# A nanobody against a Flavobacteriaceae DUF4325 domain-containing protein

The target, a DUF4325 domain-containing protein from Flavobacteriaceae: MIQIELNKKYGPVISDEESKLIYDELINLIDNNKTVKLNFKDIITMSTKSAKRIFGEIYFKMKPEDFYNRIIIENASSILQEIIYDSIINYSEGENK

The starting nanobody, numbered sequentially along the chain: QVQLVESGGGLVQAGGSLRLSCAASGYTYSVLAVGWFRQAPGKEREGVAAMNLIFGTTLYADSVKGRFTISRDKGKNTVYLQMDSLKPEDTATYYCAAGRKESLSPDADHWGQGTQVTVSS

A model of the two together, with the target as the first chain:
């Protein structure tokens, strides 16, 4: 299991540029059959665009069962949870249909 | 196609414990939450416990808080309801459900056929 401490690698606001780095790291880990724990402690927010890049794309790349077993999201605030949830629900309406 | 099959029901004395299992298969991309509901004869179906599959956050009915625990097996698509300190009023048919959001409202998209739990005095 690979653990990523987002607050140590990135600021309290995840920028759109940083979201590209997070996505690239996740894709590499997923393609190498890793389980990933993302720690959102002390992360205040990210844009809808960033959330779609990270989570919307990953969720639909993986089967739902694989996502729930291999992507573990910890310590996200209720605000971040809504942003992430919305990014997954609304992704099929976006650019990568 | 989403399929949900409950098991683990039975007869138990008050104060006892049971663990219900829900074998789930065929999850679609719209299944983001799972839950347990119950219905006693002559009563409306009510939510017991629910879990968000993305974040693992849980909800419980006030009547079961501290006694019941929803959980999920990471390696298998099996959802559990651990029921401790059972009371006669917990007697009901218990249903596994799946949908878009964790909720105690009985409006889930997918339902199992149910398993009977009977708690005797």
């Amino acid at each position: 299991m690979i653990q990523i401490e987002l607050n140590k690698k990135y600021g309290p606001v995840i920028s759109d540029e940083e979201s590209k780095l997070i996505y690239d790291e996740l894709i590499n880990l997923i393609d190498n059959n890793k389980t990933v724990k993302l720690n959102f402690k002390d992360i205040i927010t990210m844009s809808t665009k960033s959330a779609k890049r990270i989570f919307g794309e990953i969720y639909f790349k993986m089967k739902p069962e694989d996502f729930y077993n291999r992507i573990i999201i910890e310590n996200a605030s209720s605000i971040l949870q809504e942003i992430i949830y919305d990014s997954i629900i609304n992704y099929s309406e976006g650019e990568n249909k | 196609q989403v399929q949900l099959v409950e098991s683990g029901g039975g007869l138990v004395q008050a104060g006892g414990s049971l663990r219900l299992s829900c074998a789930a298969s065929g999850y679609t991309y719209s299944v983001l939450a799972v839950g347990w509901f119950r219905q006693a004869p002559g009563k409306e179906r009510e939510g017991v416990a629910a879990m968000n599959l993305i974040f693992g956050t849980t909800l419980y009915a006030d009547s079961v808080k501290g006694r019941f625990t929803i959980s999920r097996d990471k390696g298998k698509n099996t959802v559990y309801l651990q029921m401790d300190s059972l009371k006669p009023e917990d007697t009901a048919t218990y249903y596994c459900a799946a949908g878009r959001k964790e909720s105690l409202s009985p409006d889930a998209d997918h339902w199992g056929q149910g398993t009977q739990v009977t708690v005797s005095s």

All structures and binding outcomes here are computed predictions, not measurements.

## CDR2 and CDR1

Against this target, the p.Phe55Asp mutant is predicted to be a far worse binder than the starting design, which remains the running best. In CDR2, the binder's Phe55 rests on target Ile73, Gln81 and Ile84. With aspartate, the complex cannot be placed reliably, probably because a small, charged side chain suits this largely greasy patch poorly.

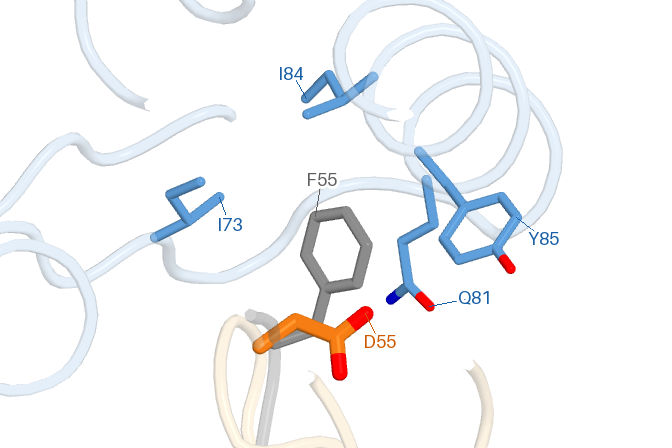
The p.Phe55Asp mutant laid onto the earlier pose, with the old side chain gray, the new one orange and target Ile73, Gln81, Ile84 and Tyr85 blue. Each close-up shows one of several predicted models, with close polar atoms joined by dashes; the text counts only contacts that most of the models share.

In predicted binding, p.Leu32Tyr is an improvement, and it becomes the running best. The CDR1 leucine lies against target Tyr59, Tyr85 and Ile89. Tyrosine keeps these and reaches Ile88, so the larger ring seems to fill the site better. Nearby, binder Ile54 gains target Tyr85, while binder Tyr29 gains Lys63 and trades hydrogen bonds with Tyr59 and Met62 for one to the backbone of Phe60.

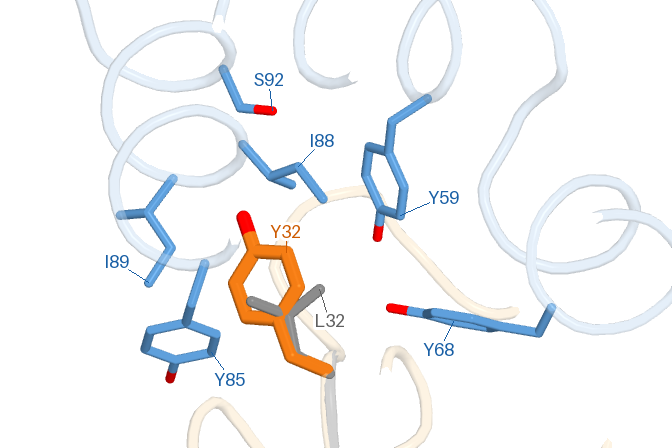
The p.Leu32Tyr edit among target Tyr59, Tyr68, Tyr85, Ile88, Ile89 and Ser92.

The sequence containing p.Val31Leu is expected to bind much more loosely. Binder Val31 hydrogen-bonds through its backbone to target Tyr59 and Tyr68. With leucine, the Tyr59 bond passes to binder Tyr29, binder Tyr27 leaves target Tyr68, and framework Asn77 loses its bond to target Asn69. The valine side chain may matter for shaping the loop.

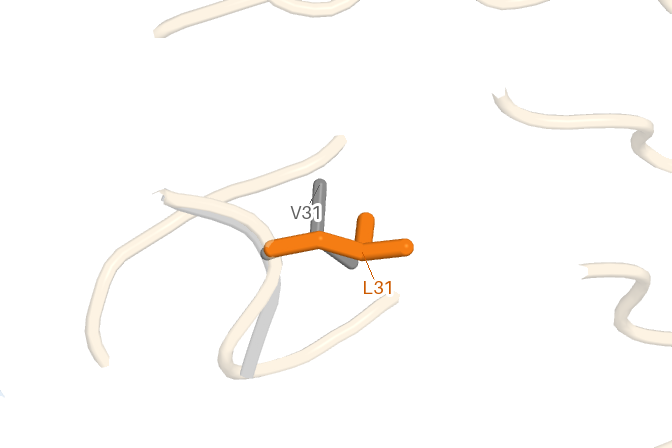
The p.Val31Leu edit, with no target residue close enough to draw.

If the binder undergoes p.Tyr27Asp, the complex is predicted to form far less readily. The CDR1 tyrosine packs against target Tyr68, whereas aspartate makes no lasting contact. Binder Tyr32 also loses target Tyr85, and a salt bridge gained between binder Lys101 and target Glu82 does not compensate. The ring at position 27 probably steadies this end of the loop.

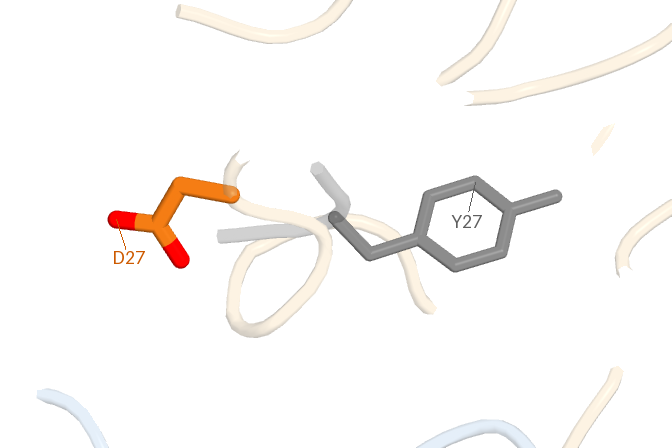
The p.Tyr27Asp edit, with the old binder laid onto the new pose and no target residue close enough to draw.

## CDR2 and the edges of the interface

Binding-wise, the p.Phe55Asn mutant is predicted to be severely impaired. The packing against target Ile73, Gln81 and Ile84 again gives way to an uncertain pose. Asparagine is neutral, so aspartate's charge cannot be the whole explanation; the loss of a large nonpolar surface is the likelier cause.

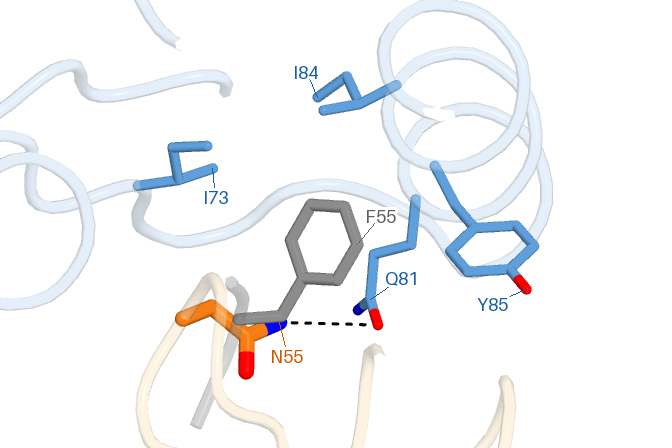
The p.Phe55Asn edit beside target Ile73, Gln81, Ile84 and Tyr85.

The p.Thr57Leu mutant is computed to be about as good a binder as the running best, and is not kept. Either side chain at this CDR2 position only grazes target Gln81, so the extra hydrophobic surface apparently has little to bury itself against.

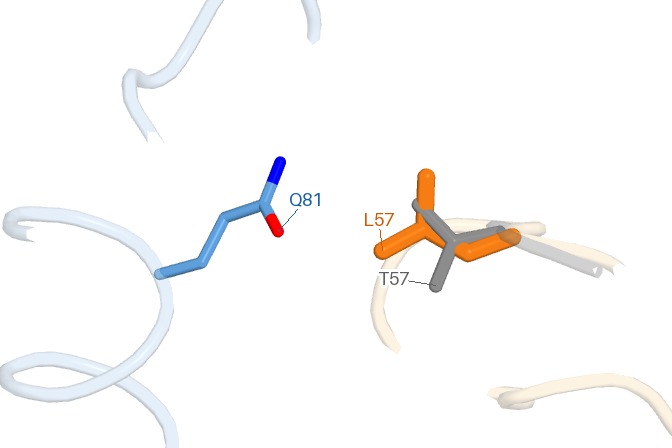
The p.Thr57Leu edit near target Gln81.

In modelled binding, p.Gly26His + p.Thr28Met is neither a clear gain nor a clear loss, and the running best stands. In CDR1, histidine brushes target Glu65, which glycine does not steadily touch, and methionine skims target Tyr59 and Pro64 as threonine does. Contacts elsewhere shift in both directions. Both positions look peripheral.

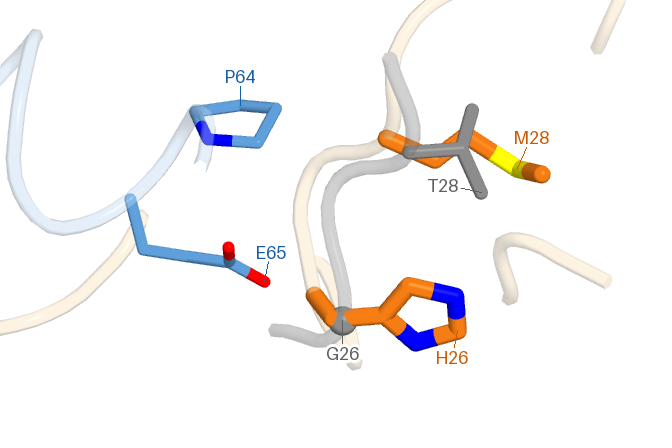
The p.Gly26His + p.Thr28Met edits near target Pro64 and Glu65.

The sequence containing p.Leu53Phe + p.Arg100Gly is predicted to bind much more loosely. In CDR2, phenylalanine sits on target Tyr68 as leucine does, but binder Tyr27 loses its own contact there. In CDR3, glycine keeps the backbone hydrogen bond to target Tyr85 but gives up arginine's salt bridge to Glu93. Crowding or the lost charge pair could be responsible, and this mutant cannot separate them.

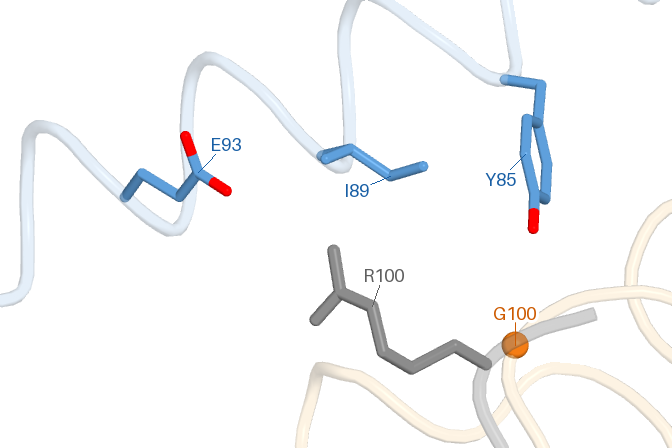
The p.Arg100Gly edit beside target Tyr85, Ile89 and Glu93.

With p.Phe55Leu, the complex is expected to form less readily. Leucine holds on to target Gln81 and Ile84 but no longer reaches Ile73. The penalty is milder than with the polar replacements, which suggests that hydrophobicity preserves the pose and the ring's reach completes the fit.

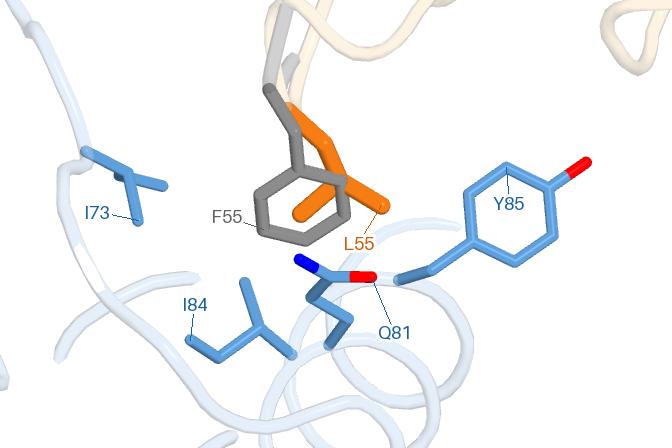
The p.Phe55Leu edit beside target Ile73, Gln81, Ile84 and Tyr85.

## The CDR1 aromatics

Predicted binding is impaired in the p.Tyr32Phe mutant. Phenylalanine packs against target Tyr59, Tyr85, Ile88 and Ile89 just as tyrosine does. The hydroxyl evidently contributes something, but these contacts do not show what.

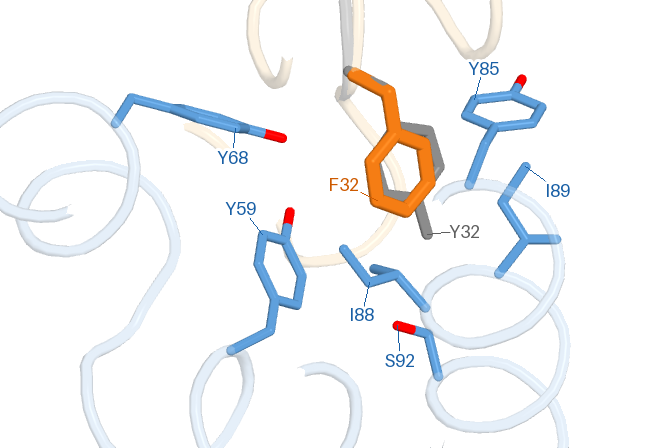
The p.Tyr32Phe edit among target Tyr59, Tyr68, Tyr85, Ile88, Ile89 and Ser92.

The p.Tyr32Asn mutant is modelled as a far worse binder than the running best. Asparagine hydrogen-bonds to target Tyr59 and Tyr68 and still touches Tyr85, but it abandons Ile88 and Ile89. New polar bonds seem a poor exchange for covering those isoleucines.

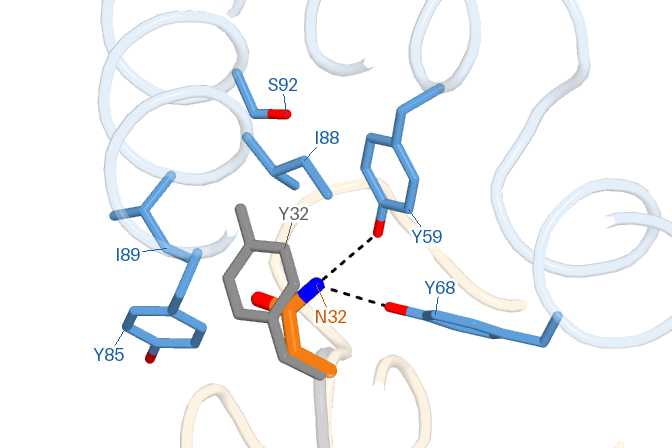
The p.Tyr32Asn edit among target Tyr59, Tyr68, Tyr85, Ile88, Ile89 and Ser92.

In predicted binding, p.Tyr29Glu + p.Tyr32Ala is a large step backward. Binder Tyr29 lies across target Tyr59, Phe60, Lys63 and Pro64 and bonds to the Phe60 backbone, whereas glutamate makes only glancing contacts. Alanine at position 32 likewise just skims target Tyr68, Tyr85 and Ile89. Removing both rings strips away much of CDR1's packing, though the cost cannot be divided between them.

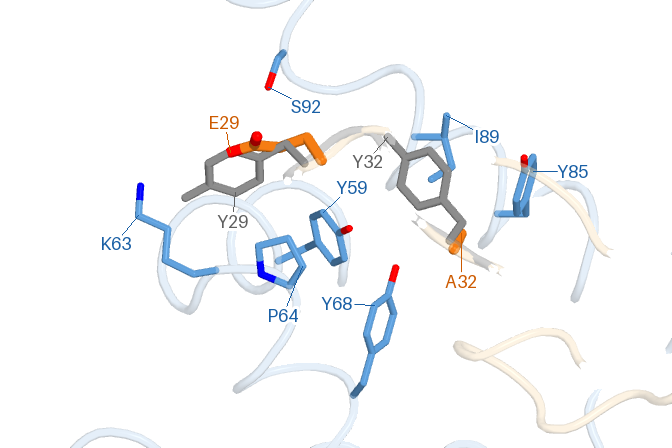
The p.Tyr29Glu + p.Tyr32Ala edits with target Tyr59, Lys63, Pro64, Tyr68, Tyr85, Ile89 and Ser92.

## CDR3 and its neighbouring loops

The sequence containing p.Gly99Leu + p.Glu102Arg is predicted to bind more tightly, and it becomes the running best. Neither CDR3 position has a lasting contact with the target before or after, so direct contacts do not explain the gain. A steadier loop or a more positive charge facing an acidic target might, but neither edit is tried alone.

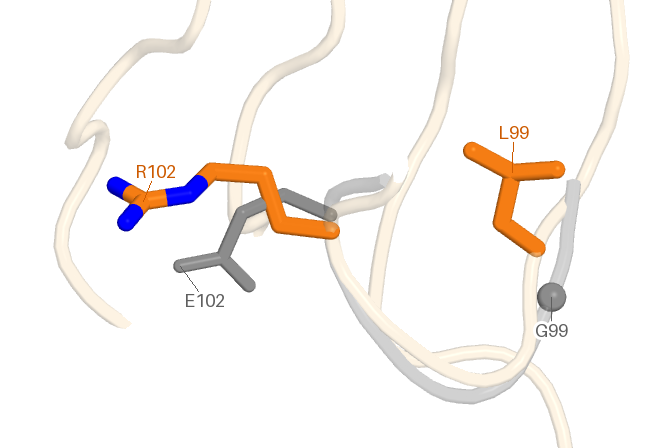
The p.Gly99Leu + p.Glu102Arg edits, with no target residue close enough to draw.

If this binder undergoes p.Tyr27Pro, the complex is expected to form far less readily. Tyr27 now packs against both target Glu65 and Tyr68, and with proline no dependable pose emerges. Like aspartate, proline removes the ring, and it may also distort the CDR1 backbone.

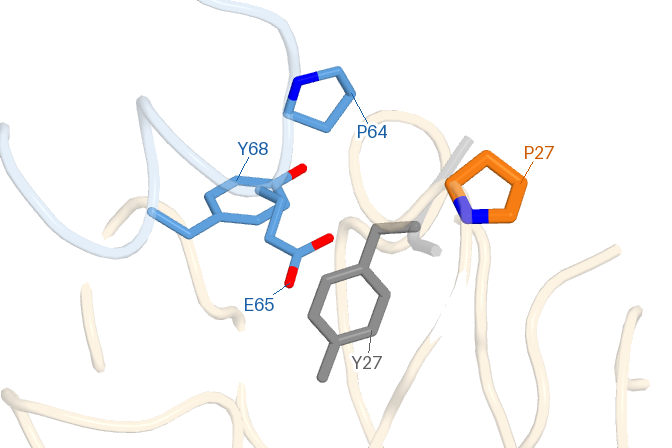
The p.Tyr27Pro mutant laid onto the earlier pose, beside target Pro64, Glu65 and Tyr68.

Made on the new running best, p.Tyr32Phe again impairs predicted binding. Here the tyrosine hydrogen-bonds to target Glu93, and phenylalanine loses that bond while keeping the packing. This suggests a role for the hydroxyl, though only a partial explanation, since the earlier phenylalanine mutant suffered with no such bond to lose.

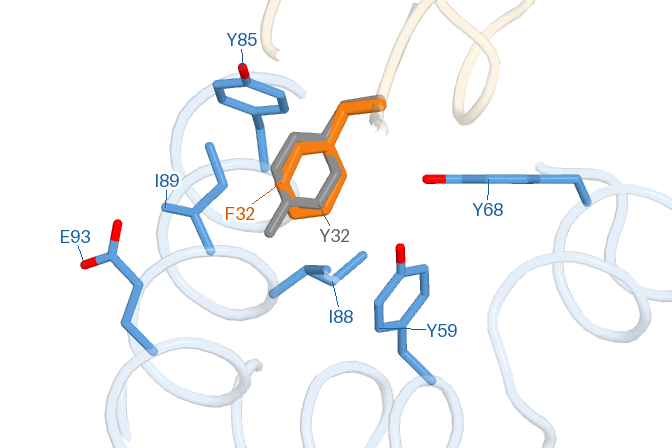
The p.Tyr32Phe edit among target Tyr59, Tyr68, Tyr85, Ile88, Ile89 and Glu93.

The p.Tyr27Trp + p.Tyr29Phe mutant is predicted to be a worse binder than the running best. Tryptophan keeps target Glu65 but loses Tyr68. Phenylalanine keeps its predecessor's packing, which now includes target Ser92, but loses the bond to the Phe60 backbone and gains one from its own backbone to Tyr59. Aromatic character alone seems insufficient in at least one of these positions.

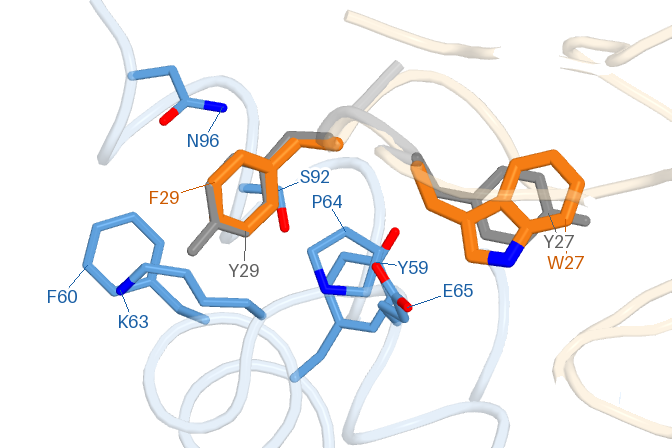
The p.Tyr27Trp + p.Tyr29Phe edits with target Tyr59, Phe60, Lys63, Pro64, Glu65, Ser92 and Asn96.

In computed binding, p.Phe55Tyr is a large step backward. Tyrosine retains target Gln81 but loses Ile73 and Ile84, and binder Tyr32 loses its bond to target Glu93. The nonpolar patch probably has neither room nor a partner for the hydroxyl, so the ring is displaced.

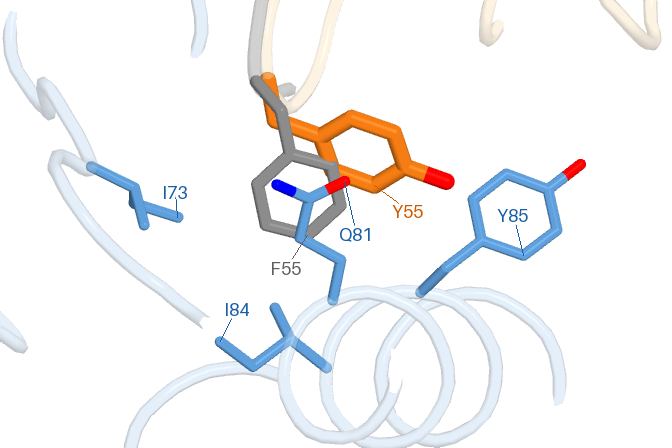
The p.Phe55Tyr edit beside target Ile73, Gln81, Ile84 and Tyr85.

The sequence containing p.Ser30Gly is predicted to bind more tightly, and it becomes the running best. Serine and glycine alike only graze target Glu93, but binder Tyr32 now packs against that glutamate, while binder Tyr29 lets go of target Lys63. The benefit is probably indirect, with glycine allowing CDR1 to settle differently.

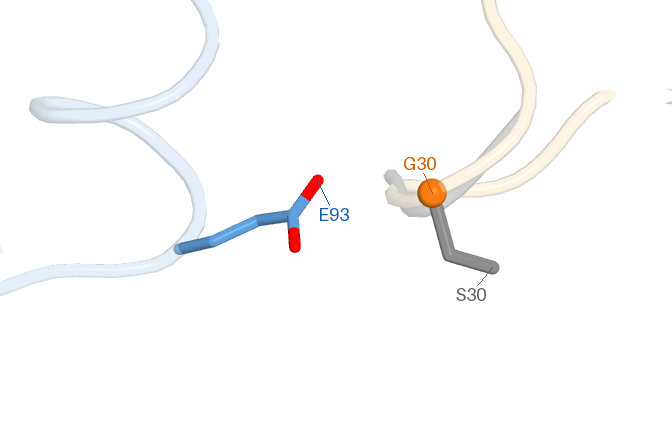
The p.Ser30Gly edit near target Glu93.

## The interface as a whole

The best design carries p.Ser30Gly + p.Leu32Tyr + p.Gly99Leu + p.Glu102Arg. It is predicted to bind far better than the start, with a confidently modelled interface.

Its sequence: QVQLVESGGGLVQAGGSLRLSCAASGYTYGVYAVGWFRQAPGKEREGVAAMNLIFGTTLYADSVKGRFTISRDKGKNTVYLQMDSLKPEDTATYYCAALRKRSLSPDADHWGQGTQVTVSS

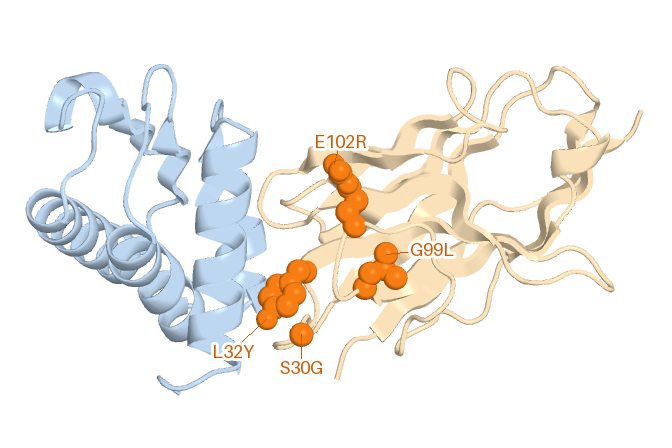
The final complex, with the target pale blue, the binder pale orange and the side chains that differ from the start as orange spheres.

The predictions favor a binder that lays aromatic rings on this largely helical surface. Position 55 wants phenylalanine against target Ile73, Gln81 and Ile84. Position 32 wants tyrosine, packed on target Tyr59, Tyr85 and Ile89 and hydrogen-bonded to Glu93. Tyrosine is also favored at 27, against target Glu65 and Tyr68, and at 29, across target Tyr59, Phe60 and Pro64, although position 29 is only tested in paired edits.

Around these rings, the predictions favor valine at 31, glycine at 30, and Leu99 with Arg102 as a pair. Binder Leu53 and Arg100 are best left in place, while positions 26, 28 and 57 tolerate the changes tried without benefit. The things to avoid are small polar or charged replacements for the rings, proline at 27, leucine at 31, and adding a hydroxyl at 55 or removing the one at 32.